# Designing a minibinder for a Caballeronia YbhB/YbcL protein

This site mixes two kinds of chemistry. A target helix exposes leucine and methionine beside histidine and glutamates, while the surrounding loops are rich in arginine. A binder has to cover the greasy surface and accommodate charges of both signs.

The target is a YbhB/YbcL family Raf kinase inhibitor-like protein from an unclassified Caballeronia, possibly one domain of it.

Target sequence: MTSADLRPNQPVQLALVFDQNDCKGGNRSPQLSWRGAPASTQSFAVTIFDPDAPGRGWWHWAVAGIPANVSQLPSNASASGVLRKMGAVESRNDFDIDGYAGPCPPPGKPHHYVITVYALNSSDLRLRQSSPSLMFEHEIRTTTIASAQLVVTYGR

Starting 86-residue minibinder: SREYREIVRALRRLLRALREGRDPERIRRAAERAFEVVYYYNPGNDELLDVIKEIYEAAQEQDFRRLRRLRREFERLFRKFLRAAQ

Every structure and binding effect here comes from computational prediction rather than measurement.

The binder's helix 2 lies against target P132, L134, M135 and H138, while helix 3 runs from H138 toward the loop carrying R126 and R128. Each variant is compared with the baseline, meaning the best design so far. Substitutions always refer to the binder.

## E to R at position 36

With E to R at position 36, predicted binding moves neither up nor down. Both side chains pack on target L134 from helix 2, which suggests that the contact uses their aliphatic stems and tolerates either charge. Binder Y41 loses its hydrogen bond to target R56 at no evident net cost. The baseline keeps E36.

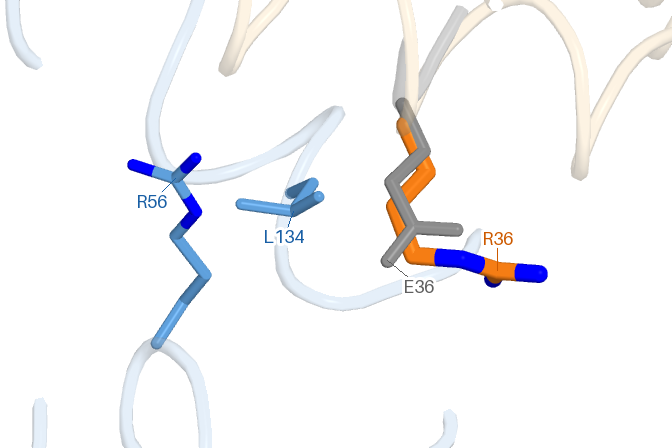
E to R at position 36 near target R56 and L134, with the old side chain gray, the new one orange and target residues blue. Each close-up shows one of several predicted models, with close polar atoms joined by dashes; only those that persist from model to model count as bonds in the text.

## D to N at position 50

After D to N at position 50, modelled binding is on par with the baseline. On helix 3, D50 hydrogen-bonds to target H138 but sits near the like charge of E139. The neutral amide only grazes them. Meanwhile, binder D46 gains a hydrogen bond to H138 and binder E54 a salt bridge to target R126, so gains and losses may cancel. D50 stays.

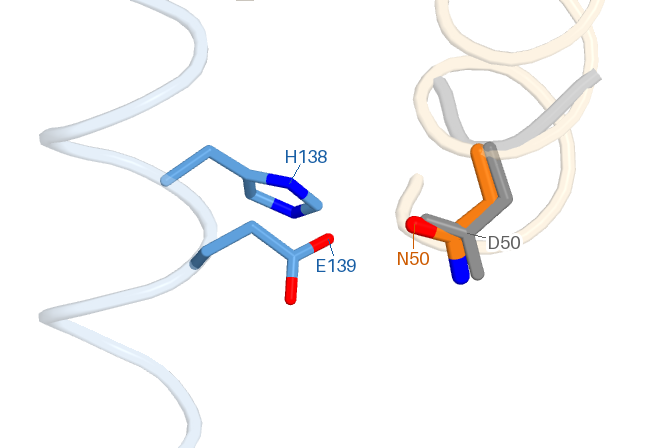
D to N at position 50 beside target H138 and E139.

## E to N at position 57

The variant with E to N at position 57 far surpasses the baseline in predicted binding. E57, on helix 3, only packs on target R128. Asparagine keeps that contact and adds a hydrogen bond to the backbone of target R126. Binder K53 also gains a bond to the target L125 backbone, and E54 forms a salt bridge with R126. The short amide appears to seat the helix against this loop. N57 joins the baseline.

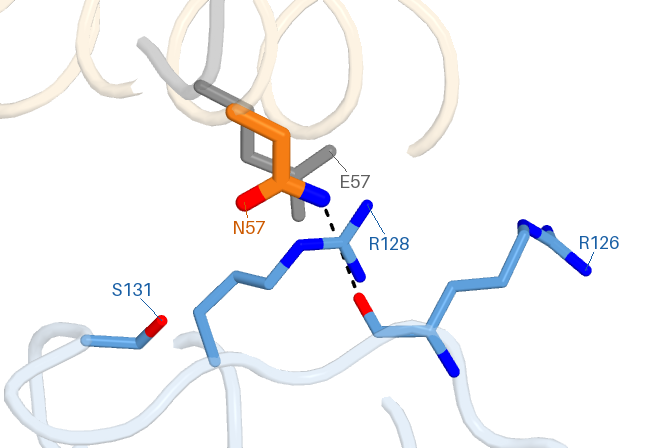
E to N at position 57 with target R126, R128 and S131.

## D to N at position 50, with N57 present

On this new baseline, D to N at position 50 is predicted to leave binding essentially unchanged. N50 packs on target R126, and its former hydrogen bond to H138 is replaced by bonds from binder D46 and K53. K53, in turn, lets go of the target L125 and R126 backbone. The polar network seems to rearrange without net benefit, and D50 remains.

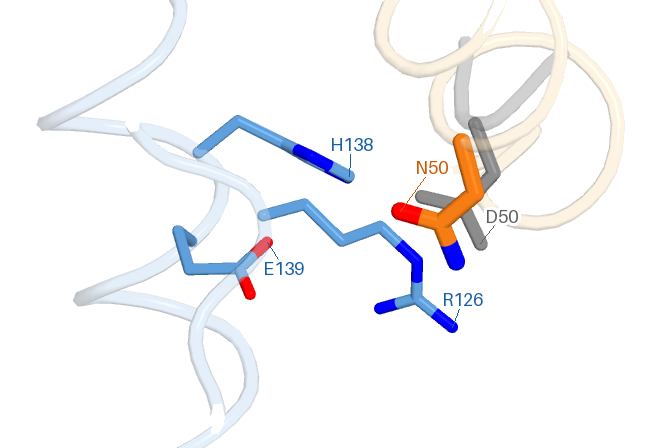
D to N at position 50 among target R126, H138 and E139.

## Y to D at position 39

Once Y to D at position 39 is made, the computed interaction is severely undermined. In the baseline, this helix 2 tyrosine packs across target L134, E137 and H138 and hydrogen-bonds to E137. Aspartate gains a salt bridge to target R56, but gives up that coverage and brings a negative charge near E137. Binder Y40 also comes off L134, and D50 loses its bond to H138. The new ion pair is apparently poor compensation.

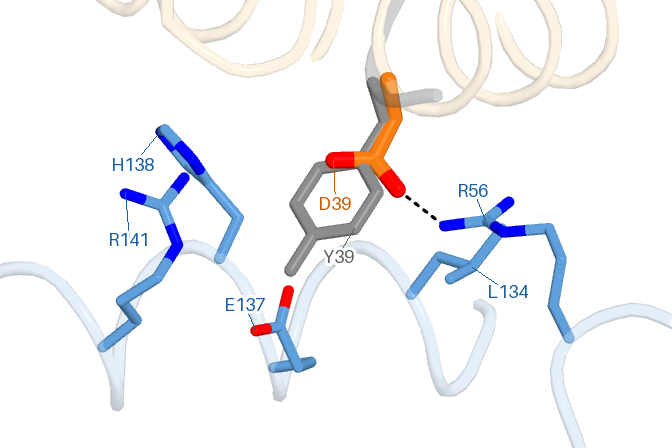
Y to D at position 39 with target R56, L134, E137 and H138.

## Y to V at position 39

Modelled binding moves downward with Y to V at position 39. Valine is hydrophobic, but it only brushes target L134 and loses the contacts with E137 and H138. Greasiness alone seems insufficient without the reach of the ring and its hydroxyl.

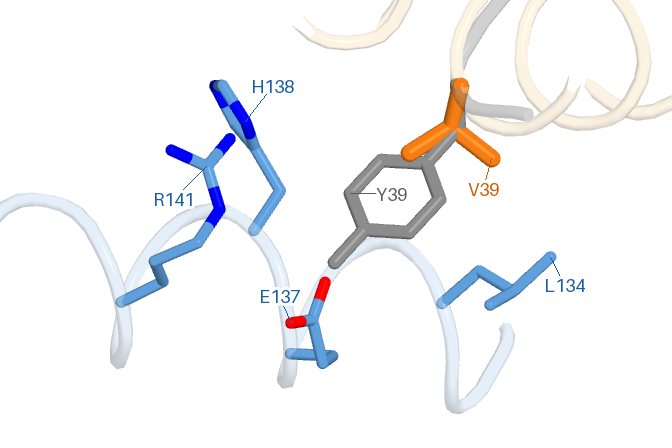
Y to V at position 39 facing target L134, E137 and H138.

## E to N at position 54

After E to N at position 54, predicted binding is worse than the baseline's. This helix 3 glutamate packs on target R126 and forms a salt bridge with it, whereas the shorter, neutral asparagine makes no lasting target contact. Length, charge or both probably matter, so E54 is retained.

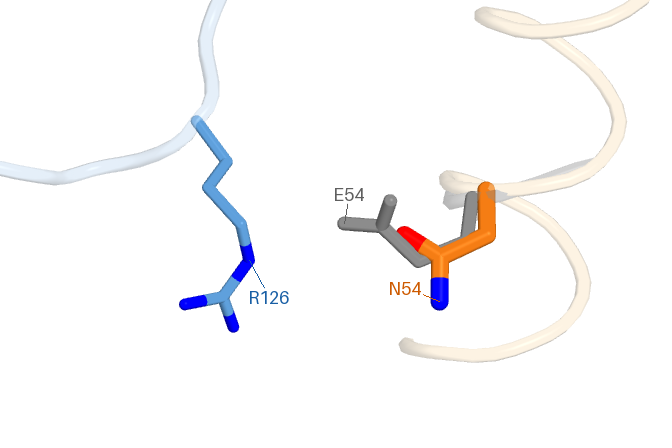
E to N at position 54 beside target R126.

## E to M at position 32

The variant with E to M at position 32 trails far behind the baseline in computed binding. From helix 2, E32 packs on target P132 and forms a salt bridge with R92. Methionine preserves the packing but cannot pair with the arginine, the likely source of the loss. Binder R28 no longer sits near the like charge of R92, yet that does not rescue the variant.

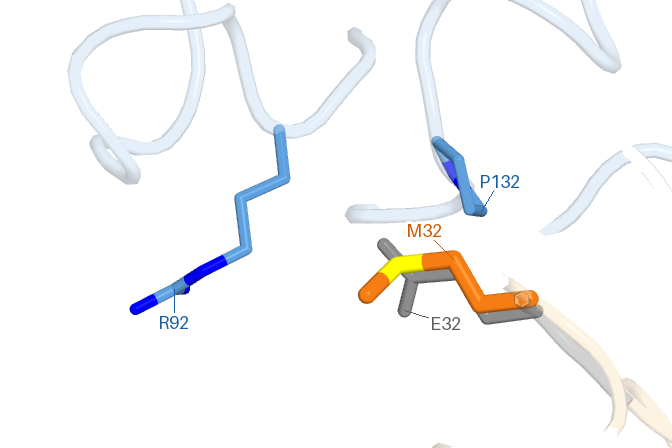
E to M at position 32 with target R92 and P132.

## Y to N at position 39

Against the baseline, Y to N at position 39 is predicted to give a much poorer binder. Asparagine scarcely reaches target L134 and E137, and binder Y40 again loses its packing on L134. Both small polar replacements disturb this neighbor while valine does not, which may explain their larger penalty. Y39 stays.

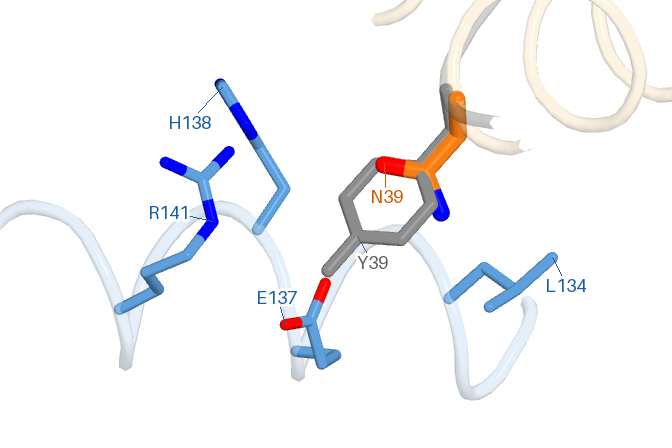
Y to N at position 39 near target L134, E137 and H138.

## E to D at position 32

With E to D at position 32, the modelled interaction is greatly weakened. Aspartate still forms the salt bridge with target R92 but, being one methylene shorter, no longer packs on P132. Charge alone does not appear to be enough here.

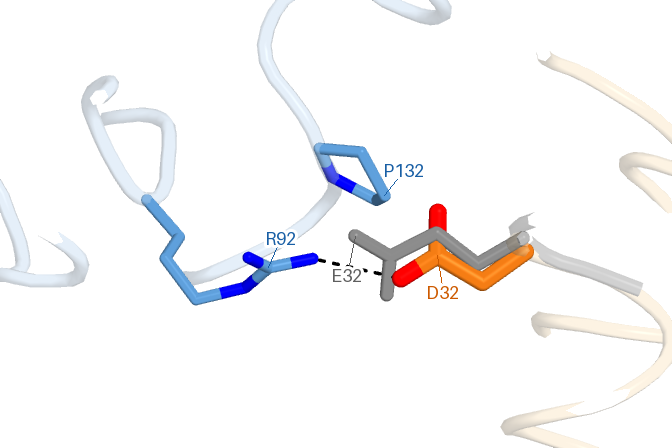
E to D at position 32 beside target R92 and P132.

## D to L at position 50

Predicted binding falls with D to L at position 50. Leucine packs on target R126 and gives up the hydrogen bond to H138, while binder K53 loses its bonds to the target backbone. New hydrogen bonds from binder D46 to H138 and from the binder P43 backbone to target R141 do not make up the difference.

Asparagine causes a similar rearrangement without a penalty, so the contacts do not fully explain this result. A polar residue may simply suit these charged surroundings, and D50 is kept.

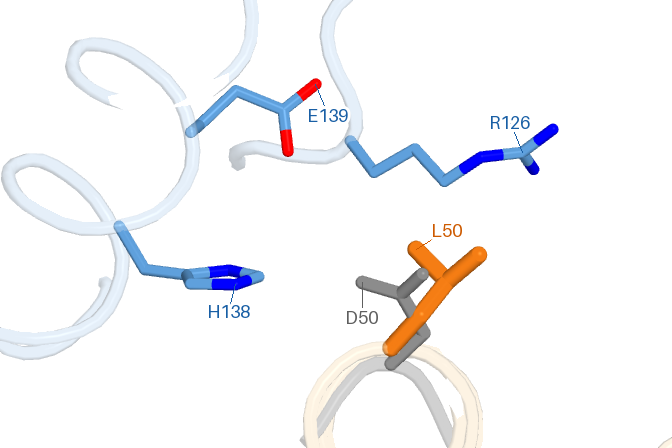
D to L at position 50 among target R126, H138 and E139.

## E to W at position 32

After E to W at position 32, computed binding is far worse than the baseline's. Tryptophan packs on target P132 and also reaches L134, but the R92 salt bridge is gone. Of the residues tried here, only glutamate combines the ion pair with proline packing, which is probably why it is favored.

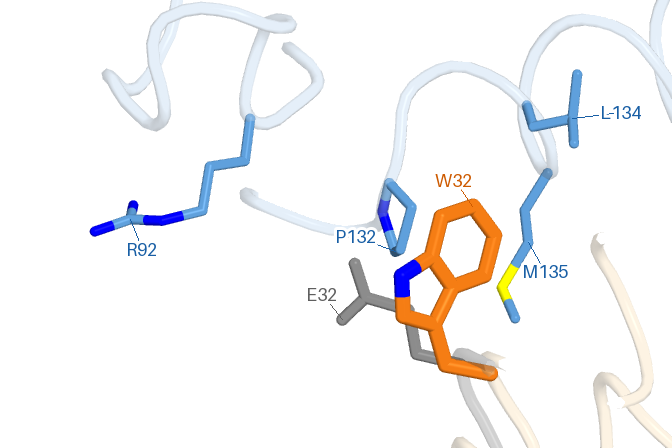
E to W at position 32 with target R92, P132, L134 and M135.

## K to I at position 53

The variant with K to I at position 53 outperforms the baseline in predicted binding. This helix 3 lysine packs on target M135 and E139, forms a salt bridge with E139 and hydrogen-bonds to the L125 and R126 backbone. It also puts a positive charge near R126.

Isoleucine drops the polar bonds and packs against R126, M135, H138 and E139, while binder D50 gains packing and a salt bridge with R126. Broader packing and relief of repulsion plausibly outweigh the lost bonds. I53 is carried forward with N57.

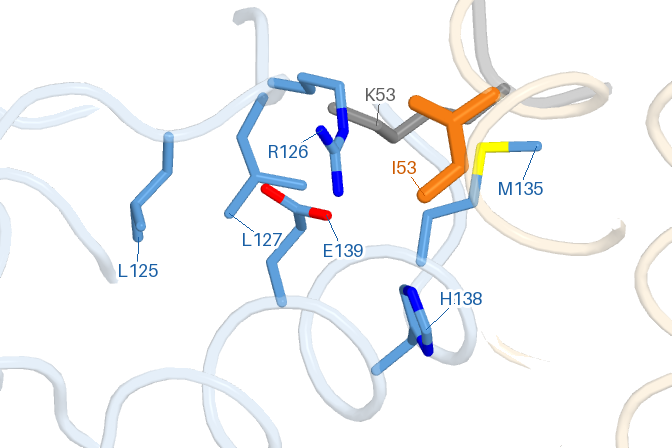
K to I at position 53 surrounded by target L125, R126, M135, H138 and E139.

## N to Q at position 57

N to Q at position 57 is expected to leave a far weaker binder than the baseline. Glutamine packs on target R126 and R128 but loses the hydrogen bond to the R126 backbone. Glutamate, which is the same length, also lacks that bond, so the extra methylene probably puts the polar group out of position. N57 stays.

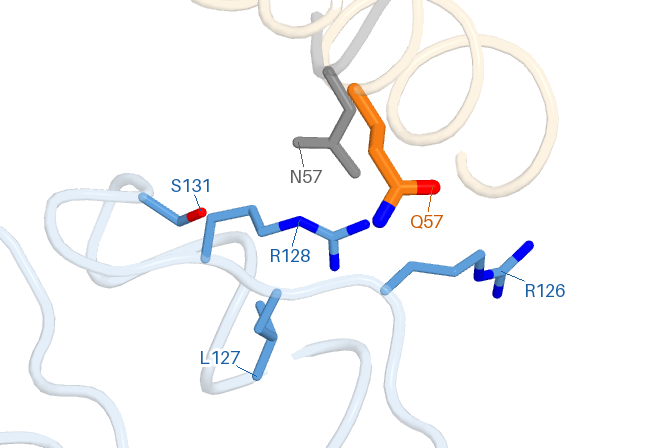
N to Q at position 57 against target R126 and R128.

## D to H at position 46

Once D to H at position 46 is made, the predicted interaction is about as strong as before. In the current baseline, D46 on helix 3 packs on target H138 and forms a salt bridge with R141. Histidine keeps only the packing, suggesting that this ion pair contributes little. D46 is left in place.

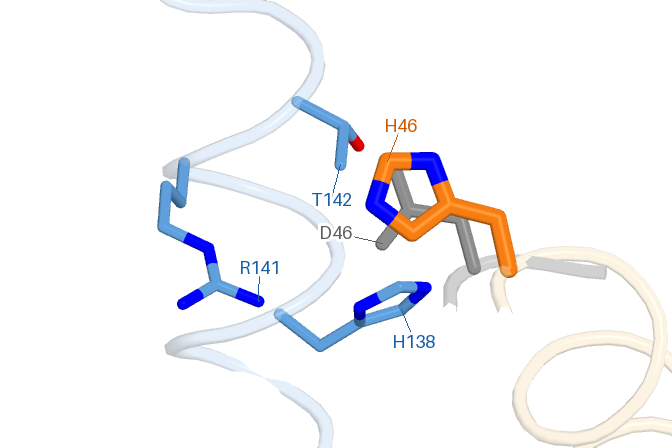
D to H at position 46 near target H138, R141 and T142.

## F to V at position 35

Computed binding declines with F to V at position 35. From helix 2, the phenyl ring spans target L134, M135 and H138. Valine reaches only M135, and binder I53 loses its packing on target E139. The smaller side chain likely leaves the hydrophobic center underfilled, so F35 remains.

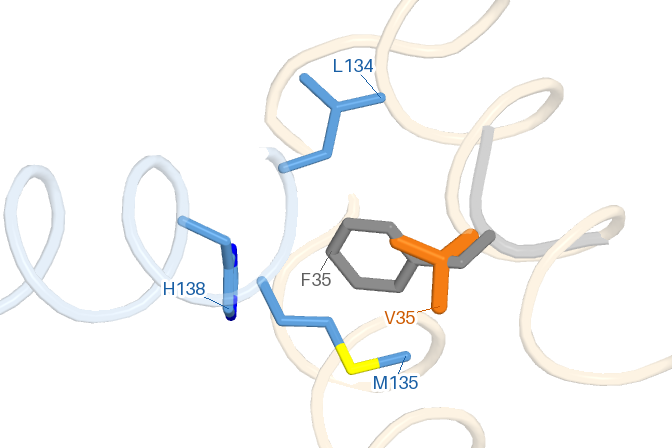
F to V at position 35 against target L134, M135 and H138.

## I to P at position 53

After I to P at position 53, modelled binding is much worse than the baseline's. Proline packs only on target M135. Binder D46 loses its contacts with target H138 and R141, and D50 its hydrogen bond to H138. Proline lacks the backbone NH that a helix needs, so distortion of helix 3 could explain these wider losses. I53 is retained.

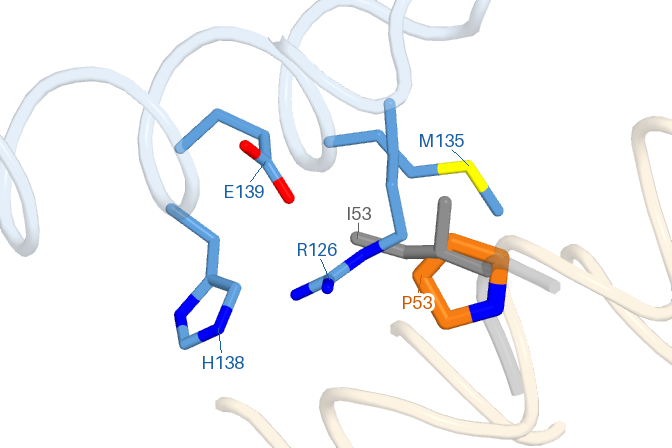
I to P at position 53 with target R126, M135, H138 and E139.

## The resulting design

The best design combines E to N at position 57 with K to I at position 53. It is predicted to bind far better than the starting design, with a confidently modelled interface.

Final sequence: SREYREIVRALRRLLRALREGRDPERIRRAAERAFEVVYYYNPGNDELLDVIIEIYNAAQEQDFRRLRRLRREFERLFRKFLRAAQ

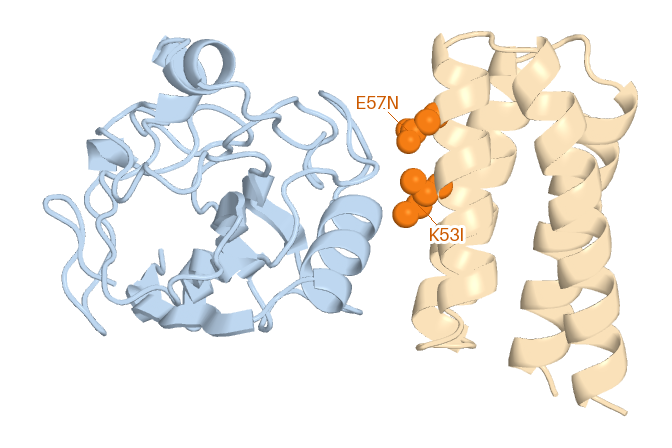
The whole final complex, with the target pale blue, the binder pale orange and the side chains that differ from the start as orange spheres.

## What this target wants

The predictions favor large aromatics at binder positions 35 and 39 to cover the target helix around L134 and H138, with isoleucine at 53 packing between that helix and target R126.

Around this center, side-chain length matters alongside chemistry. Binder position 32 favors glutamate, which reaches both target R92 and P132. Position 57 favors asparagine for its bond to the R126 backbone, and position 54 favors glutamate beside the same arginine. Binder positions 36 and 46 tolerate the replacements tried, and 50 accepts aspartate or asparagine.

The models argue against shrinking the aromatics, shortening or neutralizing E32, lengthening N57, or placing asparagine at 54, leucine at 50 or proline at 53.